Designing a minibinder for a Burkholderia immunity protein

A tryptophan, with its broad indole ring, is the landmark of this site on an Immunity protein 30 domain-containing protein from Burkholderia. Around it lie helices bearing aromatic and charged side chains, and a loop containing serine, proline and glycine. The binder has 66 residues, arranged as two helices joined by a loop. Every structure and outcome here is computed, by comparing predicted interfaces, and none is measured.

Target sequence: MTTAADQIIAALNAFVADSDSDTRNVRDLYDILGDTFQMLPVEDKIRVVPAMFDIMERAPDADLGSPGPLVHAIESLGIAAYEQRLIESVRNRPMYLNLWMVNRILNANTNTTERAPLLNLLRGVREHPLAANVIQEAERFLEHQEKCSEG

Starting binder: LTESQKKKLEKLAFQANQLLDGVARDLEDHIKADFGVEEKIEESKKRVERIIAQFEKEVKEVLEEN

Here is the predicted structure of the unmutated complex.
């Protein structure tokens, strides 16, 4: 039986980012993640999360917003619902949006022990074989977090 | 205007508003984080201009249907 969540996942899996458009990708993603997604039970929204990260990972250079509908939909679920998949996403393919999401978690957490793995994740971007185009962004996020830590 | 044109214009207006709300929310996130704000303001201006330009183009196309 195909649920509304299954239909949204299928639409996300079929989504192909247009490299020449700065408004179509975001518009199409808002259409997919519209009212039907918003009305899903939380457990069904969580089932959609991997497909949203998959888009980021397969279209790392496309304009998907800044941060845009994917990030907003994922973050609406709370950190516990997506943090592990986010970490996996950065390990798979660092790109601006998943790095921005790591920075947002760090902004919300002052616990040095909990922050360390995420800071190390950002530090690892410099050495990541697929991350050449986002090294500067990762370093800007690190610099920001070091300034906030210094008070 | 035909009913088809009215429906298309309503969708275009809704989509343009949704995109503009996204730009505002994204800028607000940068301001709250005090991170890259000047660059984000400039990016946001360019996005708004492109959203409006695309909206105007698509509205013109709908109004010229016959």
């Amino acid at each position: 039986m195909t649920t509304a969540a299954d239909q949204i996942i299928a639409a996300l899996n079929a989504f192909v980012a247009d490299s020449d458009s700065d408004t179509r990708n975001v518009r199409d993603l808002y259409d997919i993640l519209g009212d039907t997604f918003q009305m899903l039970p939380v457990e069904d929204k969580i089932r959609v999360v991997p497909a949203m990260f998959d888009i980021m990972e397969r279209a790392p250079d496309a304009d998907l917003g800044s941060p845009g509908p994917l990030v907003h939909a994922i973050e609406s679920l709370g950190i516990a619902a997506y943090e592990q998949r986010l970490i996996e996403s950065v390990r798979n393919r660092p790109m601006y949006l998943n790095l921005w999401m790591v920075n947002r978690i760090l902004n919300a957490n002052t616990n040095t022990t909990e922050r360390a793995p995420l800071l190390n994740l950002l530090r690892g971007v410099r050495e990541h074989p697929l991350a050449a185009n986002v090294i500067q962004e990762a370093e800007r996020f690190l610099e920001h977090q070091e300034k906030c830590s210094e008070g | 205007l035909t009913e088809s044109q009215k429906k298309k214009l309503e969708k275009l207006a809704f989509q343009a508003n949704q995109l503009l709300d996204g730009v505002a929310r994204d800028l607000e996130d940068h301001i709250k984080a005090d991170f890259g704000v000047e660059e984000k303001i400039e990016e946001s201006k360019k996005r708004v201009e492109r959203i409006i330009a695309q909206f105007e183009k698509e509205v013109k196309e709908v109004l010229e249907e016959n």

Each variant is made from the current lead, the best design so far, and is judged against it. Swaps are always in the binder.

1. Q: What does p.Arg50Ala do in the binder's second helix? A: Predicted binding is essentially unchanged. Arg50 forms a salt bridge with the target's Asp22, whereas alanine only grazes that residue. The bridge seems to be worth little, perhaps because water competes well for charges on a protein surface. The starting design remains the current lead.

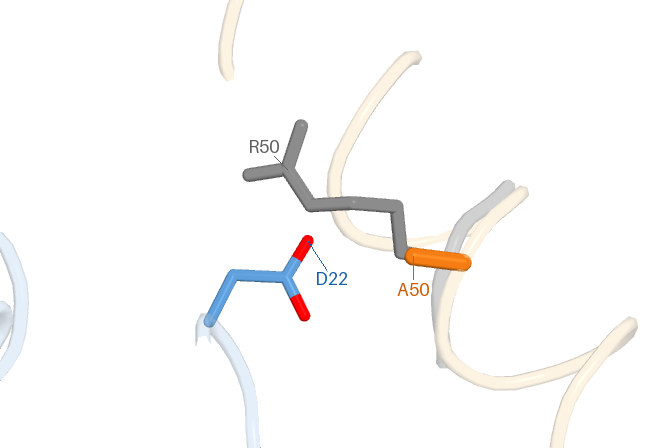
The p.Arg50Ala swap beside target Asp22, with the old side chain in gray, the new one in orange and target residues in blue. Throughout, dashed lines are the polar contacts of just the one model drawn; some don't hold up in repeat predictions, and the text doesn't count them.

2. Q: How does p.Asp29Ala fare in the first helix? A: Predicted binding is improved. Aspartate pairs with the target's Arg104, and alanine trades that salt bridge for light contact with target Pro67, His72, Trp100 and Arg104. Why might the trade pay? A carboxylate is costly to strip of water beside rings like these, while alanine is small, nonpolar and well suited to a helix. This variant becomes the current lead.

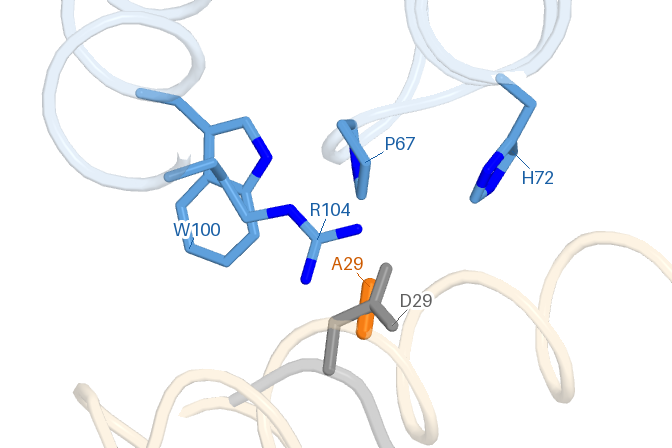
The p.Asp29Ala swap with target Pro67, His72, Trp100 and Arg104.

3. Q: What follows from p.Arg25Gln in the first helix together with p.Phe35Arg in the loop? A: Predicted binding is much weaker. In the lead, Arg25 rests against the target's His72, and Phe35 nestles among target Arg140, Phe141 and His144. The variant has no reliable placement on the target. An arginine at 35 may be repelled by Arg140, and glutamine at 25 may cover His72 less well, but the paired swaps cannot be judged separately. Neither is kept.

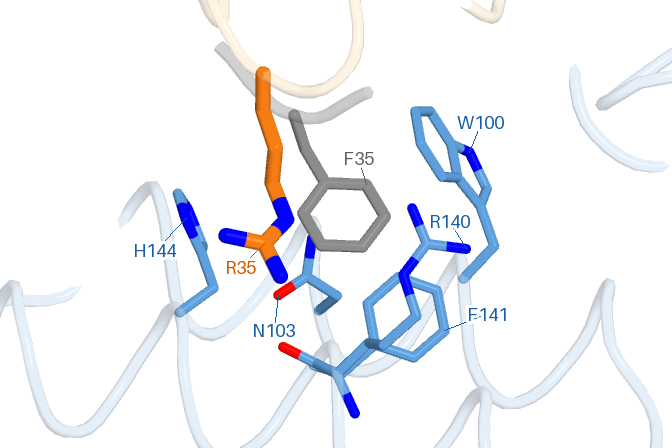
The p.Phe35Arg swap, laid onto the earlier design's pose, with target Trp100, Asn103, Arg140, Phe141 and His144.

4. Q: What about p.Arg50Lys, in the second helix? A: It leaves predicted binding about where it is. Arginine both lies against the target's Asp22 and pairs with its charge, while lysine keeps only the packing. Taken with the alanine variant, this suggests that position 50 is tolerant. The current lead keeps Arg50.

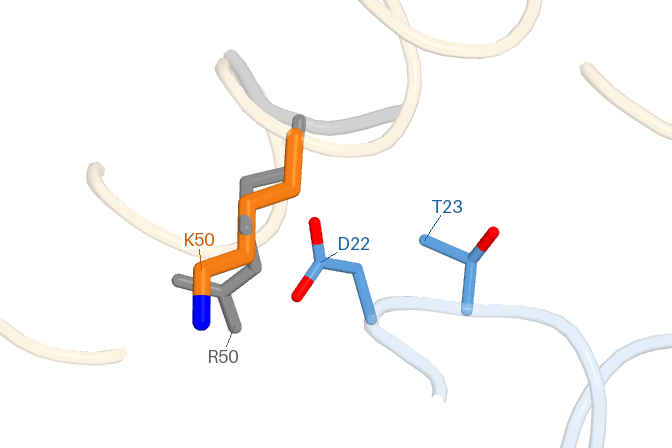
The p.Arg50Lys swap near target Asp22 and Thr23.

5. Q: How does the first helix take p.Gln15Arg? A: Predicted binding is reduced. Gln15 lies along the target's Arg27 and hydrogen-bonds to its Asp31, and with arginine there the complex cannot be modelled with confidence. A neutral amide can sit comfortably between opposite charges. Arginine might suit Asp31, but it would also bring bulk and a like charge up to Arg27, a plausible reason for the loss. Gln15 stays.

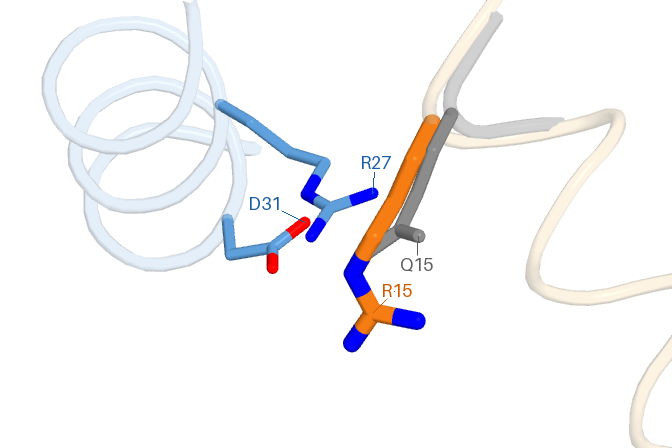
The p.Gln15Arg swap, laid onto the earlier design's pose, with target Arg27 and Asp31.

6. Q: One turn further along that helix, what does p.Leu19Lys do? A: Predicted binding drops sharply. Leu19 makes nonpolar contact with the target's Val26 and Arg27, and the lysine variant yields no trustworthy binding arrangement. The likely cost is that a branched, hydrophobic side chain gives way to a positive charge, pressed against a valine and next to an arginine. The lead retains Leu19.

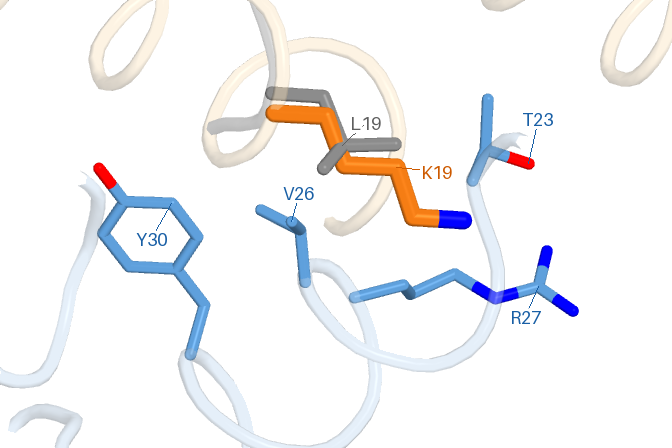
The p.Leu19Lys swap, laid onto the earlier design's pose, with target Thr23, Val26, Arg27 and Tyr30.

7. Q: Where the first helix meets the loop, what comes of p.Ala33Ser with p.Asp34Gln? A: The pair gives stronger predicted binding. Ala33 only brushes the target's Trp100, Arg104, Asn107 and His144, whereas serine makes a hydrogen bond to Arg104. Position 34 just skims target His144, whether it is aspartate or glutamine. The new bond is a tempting explanation, but removing the charge at 34 could matter too, and neither swap is tested alone. Both pass into the new lead.

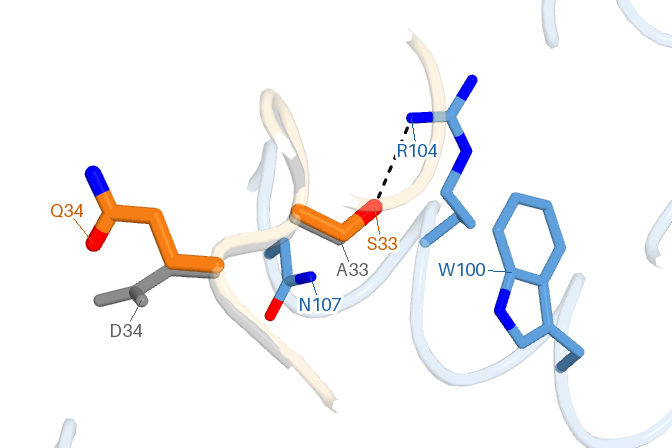
The p.Ala33Ser and p.Asp34Gln swaps with target Trp100, Arg104 and Asn107.

8. Q: What is the effect of p.Gln18Arg, midway along the first helix? A: Predicted binding is improved. Glutamine simply leans on the target's Tyr30. Arginine lies against both Tyr30 and Asp31, hydrogen-bonds to the Tyr30 backbone and forms a salt bridge with Asp31. Elsewhere, binder Arg47 gains a bridge to target Asp22, and binder Gln54 settles against target Thr23. Arginine's reach and flat, hydrogen-donating tip seem to suit this spot, though the gain may not be wholly local. Arg18 is carried forward.

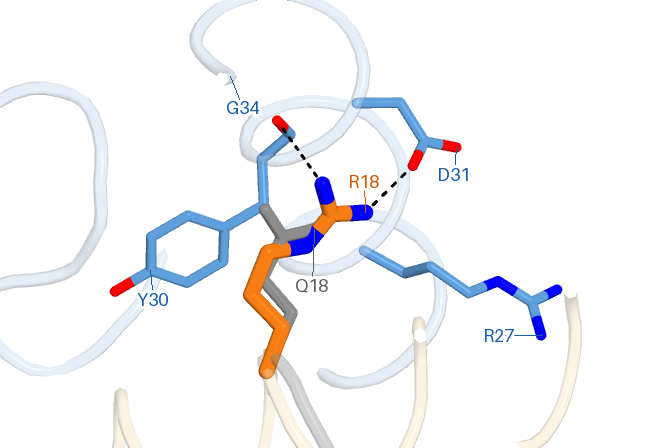
The p.Gln18Arg swap with target Arg27, Tyr30, Asp31 and Gly34.

9. Q: What happens with p.Asp26Leu in the first helix? A: Predicted binding is far weaker. Asp26 tucks against the target's Ser66 and Pro67 and hydrogen-bonds to His72 and the backbone of Gly68. With leucine, the binder finds no dependable position. Leucine cannot make those bonds, and the target's loop may specifically need a short carboxylate here. The current lead stands.

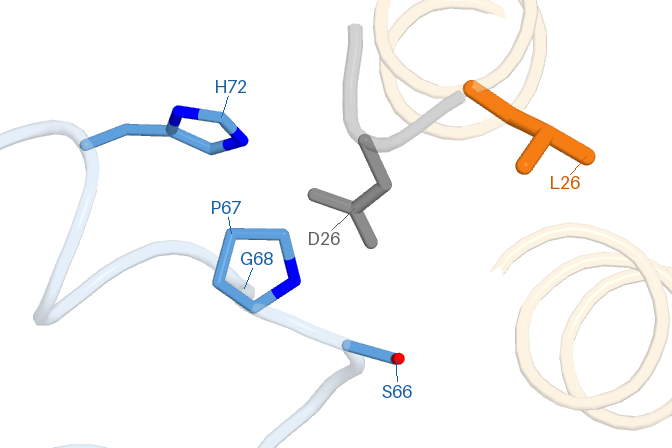
The p.Asp26Leu swap, laid onto the earlier design's pose, with target Ser66, Pro67, Gly68 and His72.

10. Q: In the second helix, how does p.Arg47His compare? A: This swap reduces predicted binding. Arg47 forms salt bridges with the target's Asp22 and Asp63, while histidine, shorter and mostly neutral, scarcely reaches Asp22. Binder Arg50 now packs against Asp22, but binder Arg18 loses its packing with target Asp31, and binder Gln54 leaves target Thr23. This acidic patch appears to prefer a long, positive side chain at 47, so arginine remains.

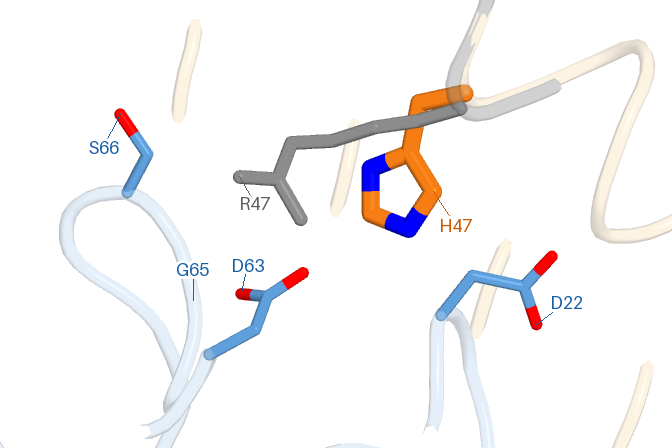
The p.Arg47His swap with target Asp22, Asp63, Gly65 and Ser66.

11. Q: What does p.Arg18Lys do in the first helix? A: Predicted binding is weaker. Lysine still rests on the target's Tyr30, but loses arginine's bond to that residue's backbone and its packing and salt bridge with Asp31. Further off, binder Arg50 gains packing with target Asp22, and binder Gln54 parts from target Thr23. Positive charge alone does not seem to reproduce arginine's fit, and the lead keeps Arg18.

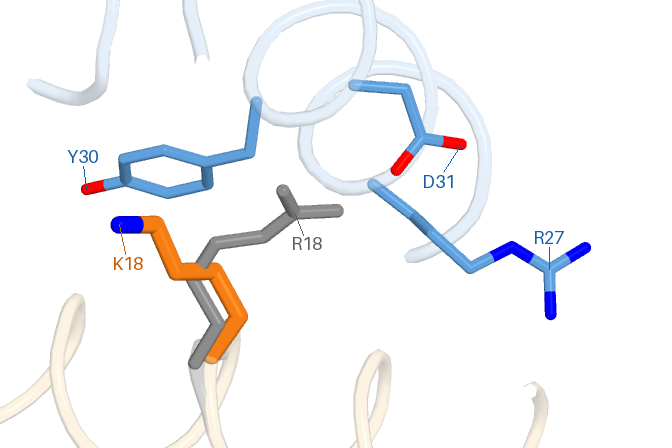
The p.Arg18Lys swap with target Arg27, Tyr30 and Asp31.

12. Q: What results from the neighbouring first-helix swaps p.Arg25Leu and p.Asp26Val? A: Predicted binding is greatly reduced. In the lead, both residues hydrogen-bond to the target's His72. Arg25 also packs against it, while Asp26 engages the target loop from Ser66 to Gly68. The nonpolar pair can supply none of these hydrogen bonds, and no convincing complex emerges. Since replacing Asp26 alone is already very costly, the result says little about position 25. Both swaps are set aside.

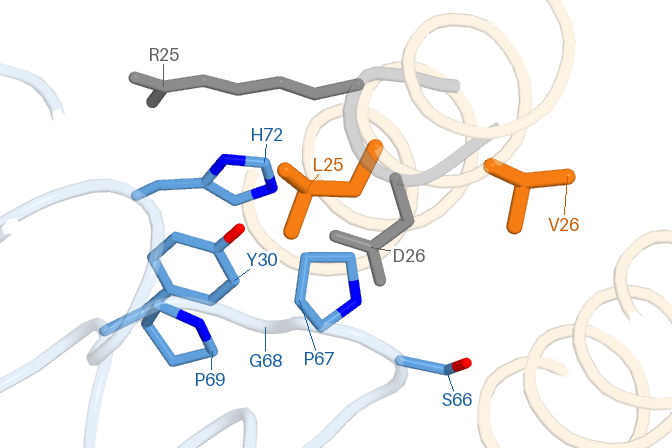
The p.Asp26Val and p.Arg25Leu swaps, laid onto the earlier design's pose, with target Tyr30, Ser66, Pro67, Gly68, Pro69 and His72.

13. Q: How does p.Lys40Gln fare near the start of the second helix? A: Predicted binding is stronger. Lysine hydrogen-bonds to the side chain and backbone of the target's Ser66 and packs against it. Glutamine keeps the bonds without the packing. Meanwhile, binder Arg50 gains a bridge to target Asp63, binder Arg47 and Arg50 both lose theirs to target Asp22, and binder Gln54 leaves target Thr23. These contacts do not clearly explain the gain, though a neutral amide may be easier to bury than a charged amine. The variant takes over as the current lead.

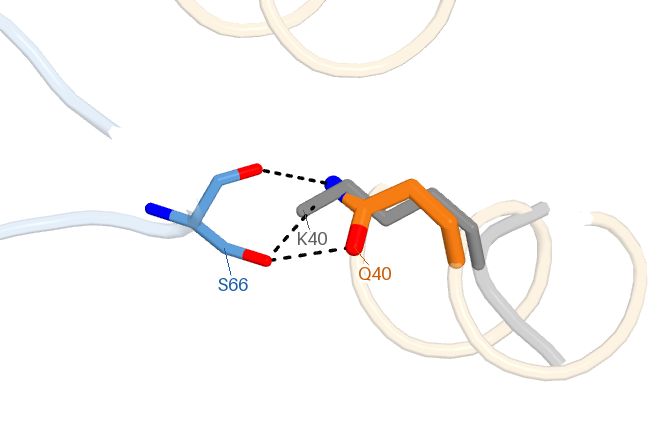
The p.Lys40Gln swap beside target Ser66.

14. Q: Back in the first helix, what comes of p.Arg18Asn? A: Predicted binding holds roughly steady. Asparagine makes only glancing contact with the target's Tyr30, giving up arginine's packing, backbone hydrogen bond and salt bridge to target Asp31. The contacts do not account for so little change, and they warn against treating that bridge as essential. The lead continues with Arg18.

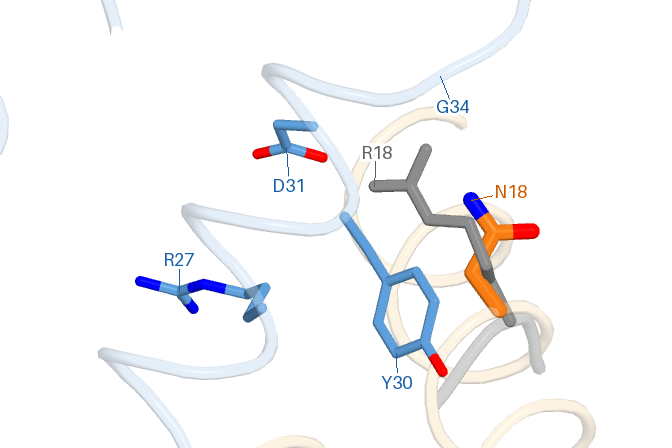
The p.Arg18Asn swap with target Arg27, Tyr30, Asp31 and Gly34.

15. Q: What does the first-helix swap p.Asp26Asn do? A: Predicted binding is much weaker. Aspartate fits against the target's Ser66 and Pro67 and bonds to the Gly68 backbone and His72, yet the similarly shaped asparagine leaves the binder's placement uncertain. It removes the charge and turns an accepting oxygen into a donating amide group. Together with the leucine result, this suggests that the carboxylate itself matters. Asp26 is retained.

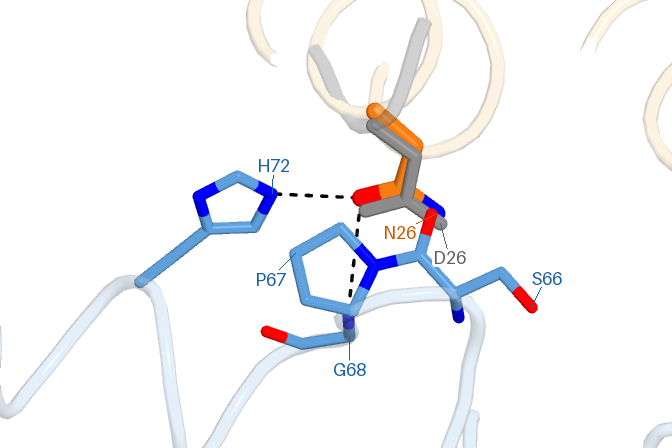
The p.Asp26Asn swap, laid onto the earlier design's pose, with target Ser66, Pro67, Gly68 and His72.

16. Q: How does p.Arg18Tyr compare, in the same helix? A: Predicted binding is reduced. Tyrosine hydrogen-bonds to the target's Asp35 but gives up arginine's contacts with target Tyr30 and Asp31. Asparagine loses nearly all of those without penalty, so their loss is an incomplete explanation, and the rigid ring may simply fit less well. Arg18 stays.

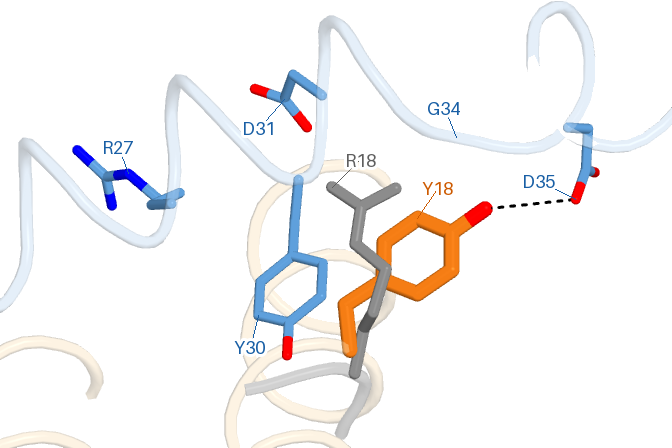
The p.Arg18Tyr swap with target Arg27, Tyr30, Asp31, Gly34 and Asp35.

The best design overall is variant 13, which carries p.Gln18Arg, p.Asp29Ala, p.Ala33Ser, p.Asp34Gln and p.Lys40Gln. Its predicted binding is far stronger than that of the starting design, and its interface is modelled with confidence.

Final binder: LTESQKKKLEKLAFQANRLLDGVARDLEAHIKSQFGVEEQIEESKKRVERIIAQFEKEVKEVLEEN

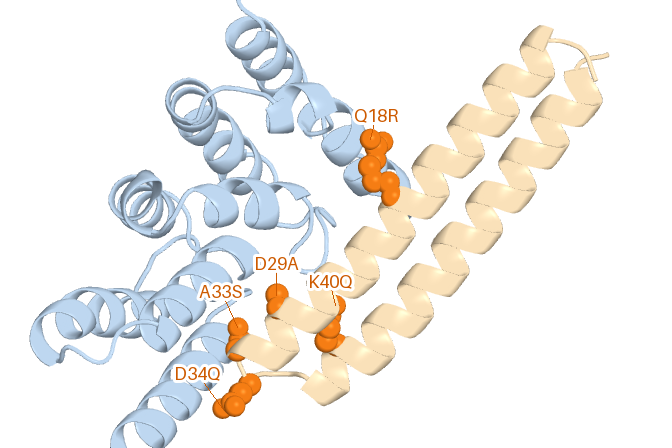
The whole final complex, with the target in pale blue, the binder in pale orange and the side chains that differ from the start as orange spheres.

What, then, does this target want? The predictions favor, above all, aspartate at binder position 26, facing the target's Gly68 and His72, and hydrophobic leucine at 19, against its Val26 and Arg27. They also favor neutral glutamine at 15 and at 40, and arginine at 47 beside target Asp63. Arginine does well at 18, although asparagine matches it, and position 50 is tolerant.

Near the target's Trp100 and Arg104, the predictions favor small side chains: alanine at binder position 29 and serine at 33, the latter tested only alongside glutamine at 34. In the final model, Ala29 packs against Trp100, and its backbone hydrogen-bonds to Arg104. Binder Arg25 and Phe35 are sensible to keep, though neither is swapped alone. Binder His30 meets target Trp100, and binder Glu39 and Glu58 pair with target Arg140 and Arg27 respectively, but these three are untested.

The choices the predictions count against are a nonpolar side chain or an amide at binder position 26, a positive charge at 15 or 19, lysine or tyrosine at 18, histidine at 47, and keeping aspartate at 29 merely for its salt bridge.